The target was a DUF4180 domain-containing protein from Pseudonocardiaceae. Its site combined helical surfaces, bearing both hydrophobic and charged side chains, with neighboring loops.

Target sequence: MHTITESHGHRVLTVADDVALGGEDEAVDLIGLAFGEQADVVAVPAELVDERFYELRTRVAGDVVRKFAAYQIRLVVLGDLTGRLAASDSLRAFVYEANRGRDIWFLADRTELDERLRTARETLGRSR

Starting antibody Fv: VH: EVQLVQSGAEVKKPGSSVKVSCKASGGTKKKYAISWVRQAPGQGLEWMGAILPIFGITNYAQKFQGRVTITADESTSTAYMELSSLRSEDTAVYYCARNNLDKVALQYWGQGTLVTVSS VL: NFMLTQPHSVSESPGKTVTISCTRSSGSIKNYYVQWYQQRPGSAPTTVIYEDKERPSGVPDRFSGSIDSSSNSASLTISGLKTEDEADYYCQSVVTEHGEVIFGGGTKLTVL

Numbering is sequential along each chain; binder residues are marked VH or VL, and unmarked residues belong to the target. All structures and effects came from comparing computed models, not from measurement.

## Step 1: VH Ile57, VL Thr96

The variant with threonine in place of VH Ile57 and serine in place of VL Thr96 was predicted to lose much affinity. VH Ile57 had rested against Phe35, whereas VL Thr96 only grazed the target. No reliable complex emerged, possibly reflecting poorer hydrophobic packing.

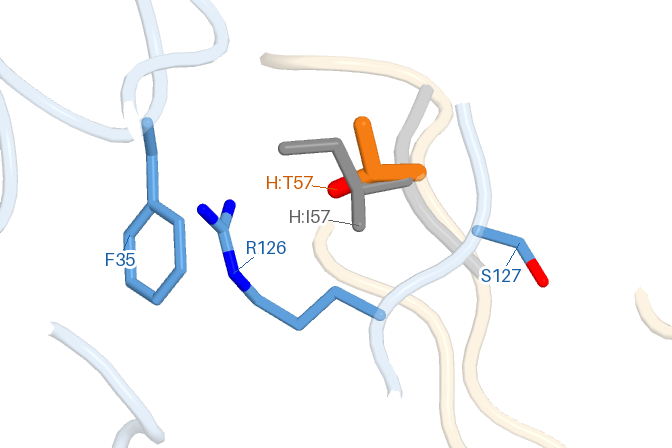
Threonine (orange) in place of VH Ile57 (gray), overlaid on the parent pose beside target Phe35, Arg126 and Ser127 (blue). Each close-up shows one of several predicted models, with close polar atoms joined by dashes; the discussion ignores those that don't recur across predictions.

## Step 2: VL Tyr33

The computed effect of serine in place of VL Tyr33 on binding was strongly negative. The ring had lain against Arg66, and serine was probably too short to supply that surface. The variant could not be confidently positioned.

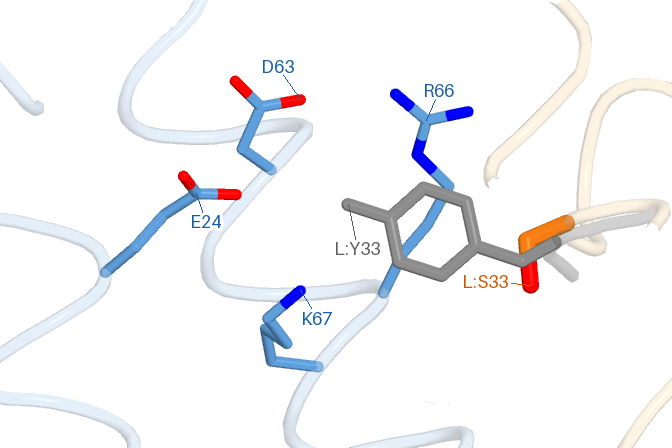
Serine in place of VL Tyr33, overlaid on the parent pose near Arg66 and Lys67.

## Step 3: VH Lys103, VL Tyr33, VL Glu97

With aspartate in place of VH Lys103, alanine in place of VL Tyr33 and leucine in place of VL Glu97, the complex was predicted to form far less readily. Its geometry was uncertain. The two charged residues had made only glancing contacts, so the missing tyrosine ring was again the likeliest cause.

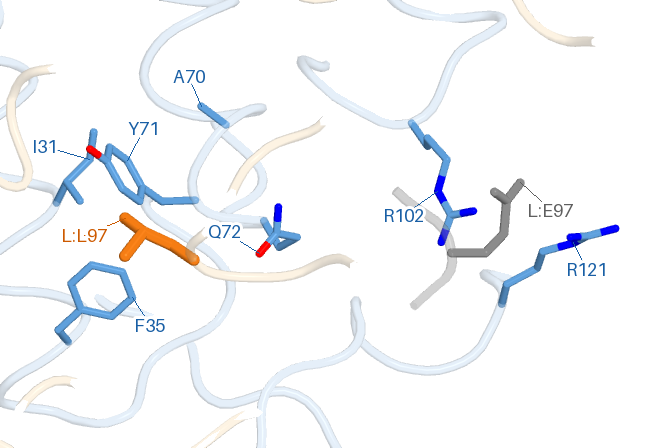
Leucine in place of VL Glu97, overlaid on the parent pose with Arg102 and Arg121.

## Step 4: VL Glu51, VL Glu97, VL His98

In simulations, the variant with tryptophan in place of VL Glu51 and tyrosines in place of VL Glu97 and VL His98 bound far less favorably than the parent sequence. No dependable arrangement was found. Tryptophan could not reproduce the salt bridge from VL Glu51 to Lys67, although the other, more peripheral mutations may have contributed.

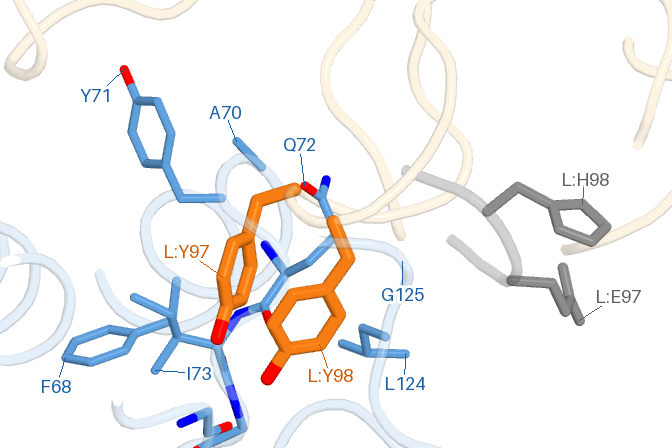
Tyrosines in place of VL Glu97 and VL His98, overlaid on the parent pose with Gln72, Leu124 and Gly125.

## Step 5: VH Asp102, VL Glu51, VL Asp52

Asparagines in place of VH Asp102 and VL Asp52, with glycine in place of VL Glu51, were highly unfavorable for modelled binding. VH Asp102 had contacted Val28 and Lys67, while the VL carboxylates had paired with Arg66 and Lys67. Removing so much negative charge beside this basic patch may explain why no convincing complex formed.

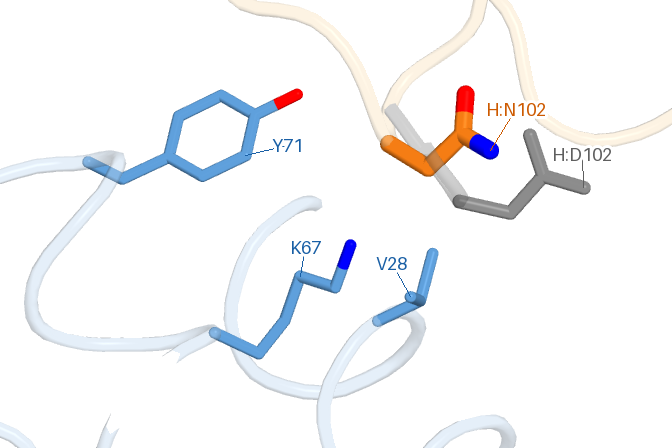
Asparagine in place of VH Asp102, with Val28, Lys67 and Tyr71.

## Step 6: VH Asn99

Glutamine in place of VH Asn99 was expected to be detrimental to binding relative to the parent sequence. Asparagine had hydrogen-bonded to Tyr71. An extra methylene probably misplaced the amide, though the variant's structure was too uncertain to confirm this.

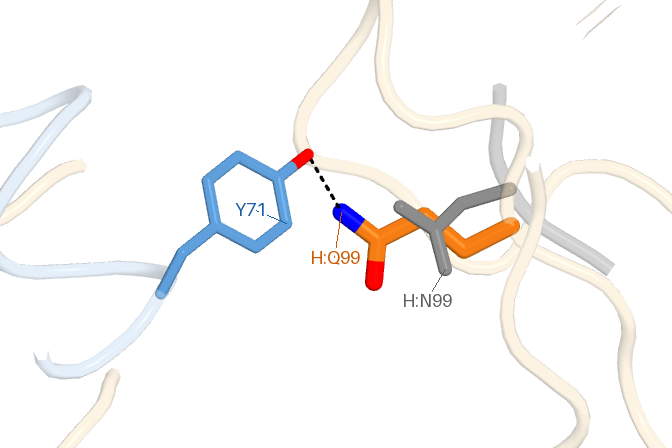
Glutamine in place of VH Asn99, beside Tyr71.

## Step 7: VH Ala33

The variant with phenylalanine in place of VH Ala33 gained substantially in predicted affinity. Alanine had made no persistent contact, whereas the ring reached Phe35 and Tyr71, apparently filling unused space beside them. VH Leu101 also gained contact with Ile31. This variant became the parent sequence.

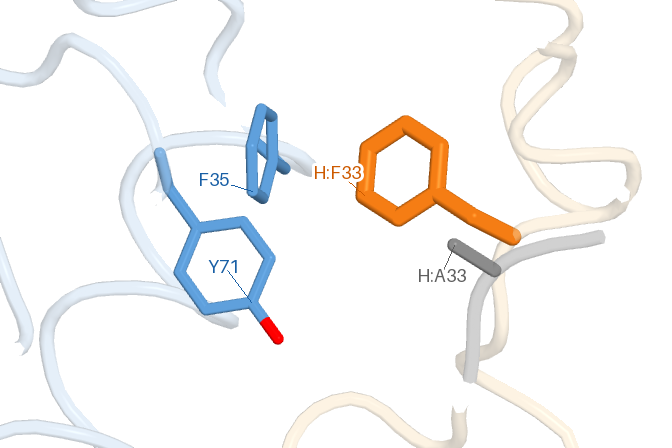
Phenylalanine in place of VH Ala33, with Phe35 and Tyr71.

## Step 8: VH Ile57, VH Asn99, VH Lys103

Leucine in place of VH Ile57, aspartate in place of VH Asn99 and glutamine in place of VH Lys103 had a strongly negative effect on computed binding. The original residues had met Phe35 or Tyr71, the lysine only faintly. Altered branching and charge may have disturbed this aromatic patch, but no trustworthy structure showed how.

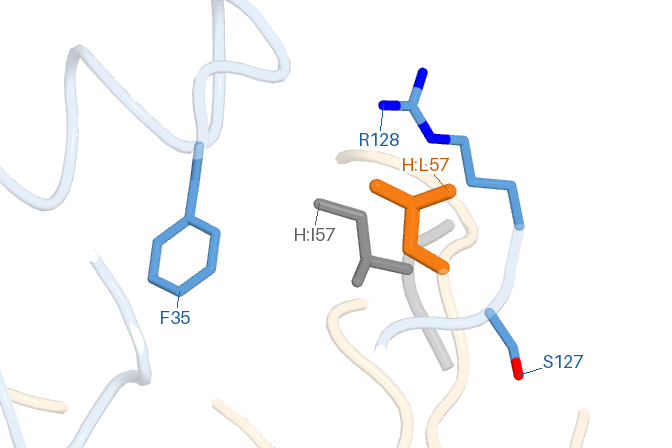
Leucine in place of VH Ile57, overlaid on the parent pose near Phe35 and Ser127.

## Step 9: VH Phe55, VH Asn100, VL Glu54

With tyrosine in place of VH Phe55, aspartate in place of VH Asn100 and lysine in place of VL Glu54, the modelled complex formed more readily. VH Tyr55 kept the packing against Phe35 and Gly36, and VH Asp100 likewise kept a marginal contact with Tyr71. VL Lys54, at a previously unengaged position, formed a salt bridge with Glu24, plausibly outweighing repulsion from nearby Lys67. No mutation was tested alone, and all three were carried forward.

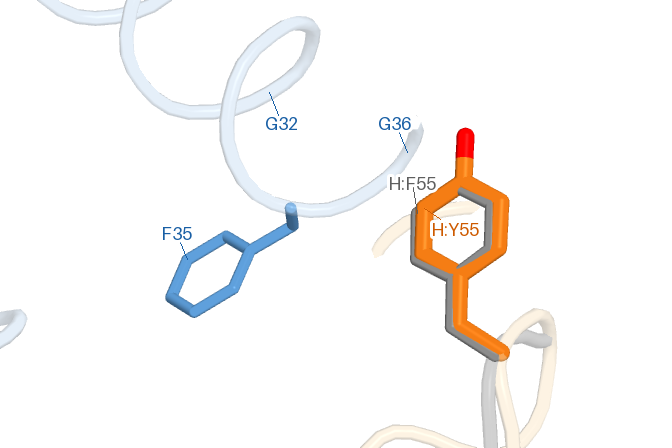
Tyrosine in place of VH Phe55, with Gly32, Phe35 and Gly36.

## Step 10: VL Glu51

In simulations, the variant with tyrosine in place of VL Glu51 bound much less favorably than the parent sequence. The salt bridge to Lys67 gave way to a hydrogen bond, and VL Lys54 lost its pairing with Glu24. Despite lying near the like-charged Glu24, the glutamate appeared to have supported a network of alternating charges.

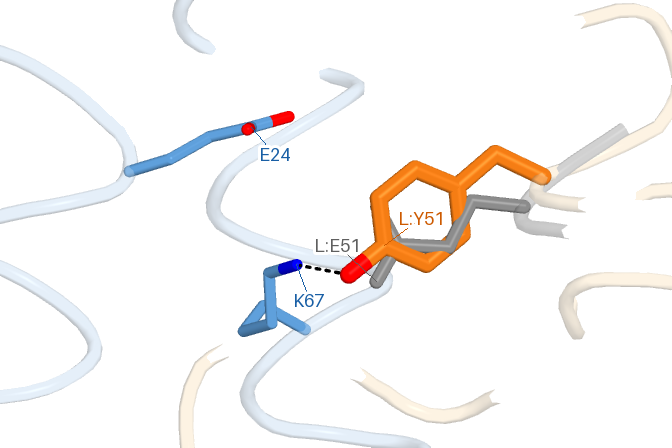
Tyrosine in place of VL Glu51, with Glu24 and Lys67.

## Step 11: VH Phe33, VH Ile57, VL Asn31

Leucine in place of VH Phe33, threonine in place of VH Ile57 and histidine in place of VL Asn31 were very unfavorable for predicted binding. The binder shifted: VH Leu33 reached Tyr71 but not Phe35, and VH Tyr55 also left Phe35. New contacts, including VH Thr57 with Gln38 and VL His31 with Asp103, seemingly could not compensate.

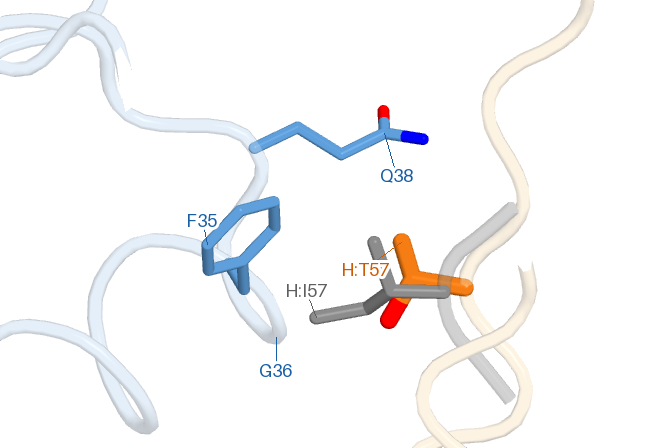
Threonine in place of VH Ile57 near Phe35 and Gln38, with the parent binder overlaid on the new pose.

## Step 12: VL Asp52

Leucine in place of VL Asp52 was expected to be roughly neutral for binding. It exchanged a salt bridge with Arg66 for packing against the same residue, while the VL Lys30 backbone gained a hydrogen bond there. These changes presumably balanced, and the parent sequence was retained.

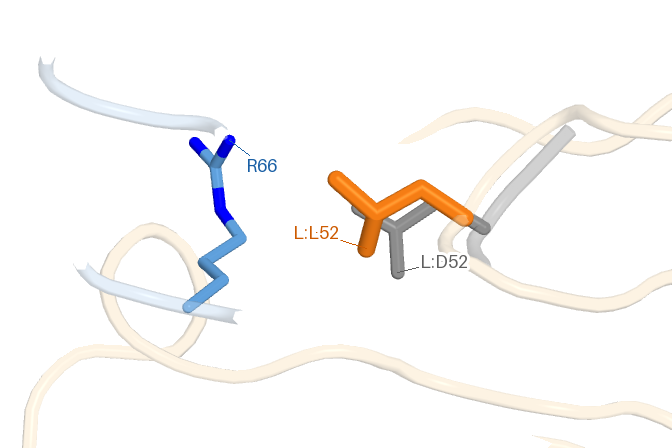
Leucine in place of VL Asp52, beside Arg66.

## Step 13: VH Leu101, VH Val104, VL Tyr32

The variant with tyrosines in place of VH Leu101 and VH Val104 and phenylalanine in place of VL Tyr32 lost much of its computed affinity. VH Leu101 had nestled among Val28, Ile31, Phe35 and Tyr71, VH Val104 against Ala70 and Tyr71, and VL Tyr32 against Ala69. No credible complex remained, perhaps because the added rings overcrowded a snug surface.

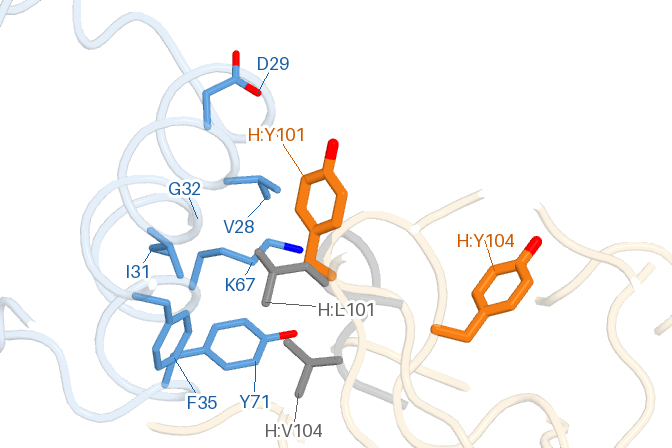
Tyrosines in place of VH Leu101 and VH Val104, overlaid on the parent pose with Val28, Ile31, Phe35 and Tyr71.

## Step 14: VH Thr58, VL Val95

The predicted effect of histidine in place of VH Thr58 and aspartate in place of VL Val95 on binding was positive. VH His58 preserved the main-chain hydrogen bond to Ser127 and added packing against it. VL Asp95 made no lasting contact, but neighboring VL Thr96 now touched Gln72 and hydrogen-bonded to the Ala69 backbone. Either mutation could have been responsible, and both were kept.

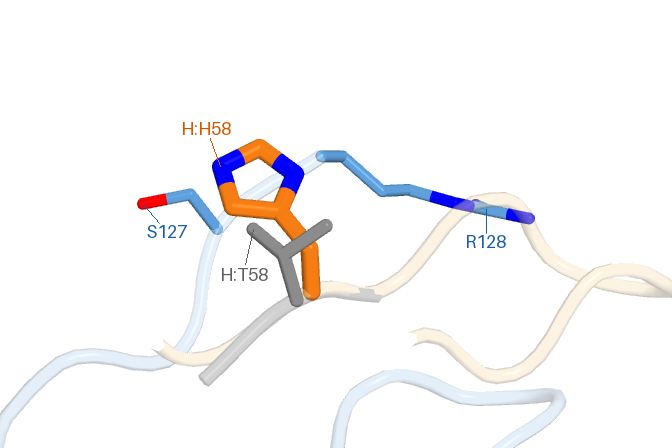
Histidine in place of VH Thr58, with Ser127 and Arg128.

## The resulting design

The best design combined the mutations of steps 7, 9 and 14. Its interface was confidently modelled, and its predicted binding far surpassed that of the start.

Final sequence: VH: EVQLVQSGAEVKKPGSSVKVSCKASGGTKKKYFISWVRQAPGQGLEWMGAILPIYGIHNYAQKFQGRVTITADESTSTAYMELSSLRSEDTAVYYCARNDLDKVALQYWGQGTLVTVSS VL: NFMLTQPHSVSESPGKTVTISCTRSSGSIKNYYVQWYQQRPGSAPTTVIYEDKKRPSGVPDRFSGSIDSSSNSASLTISGLKTEDEADYYCQSVDTEHGEVIFGGGTKLTVL

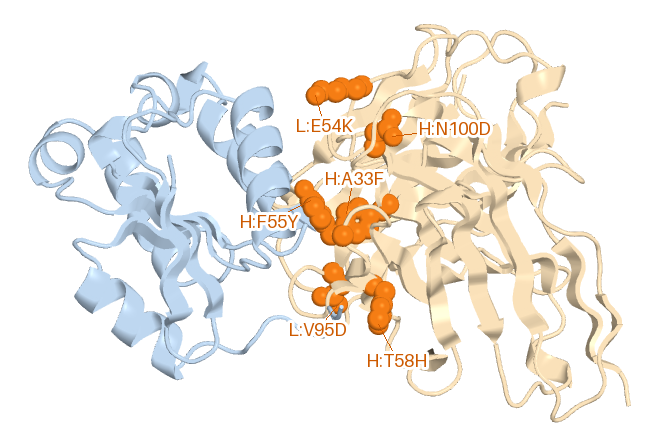
The final complex, with the target pale blue, the binder pale orange and side chains differing from the start as orange spheres.

The predictions favored close hydrophobic packing around Phe35 and Tyr71: aromatic rings at VH positions 33 and 55, and aliphatic side chains at VH positions 52, 57, 101 and 104, with VH Asn99 as a short hydrogen-bonding partner. Around Glu24, Arg66 and Lys67, they favored the ring of VL Tyr33 and the complementary charges of VL Glu51 and, probably, VL Lys54. VL position 52 tolerated aspartate or leucine, and VH His58 suited the Ser127 loop.

The predictions argued against shrinking VL Tyr33, lengthening VH Asn99 or removing the charge of VL Glu51. They also cautioned against replacing VH Ile57 or enlarging VH Leu101 and VH Val104, though that evidence came only from combined mutations.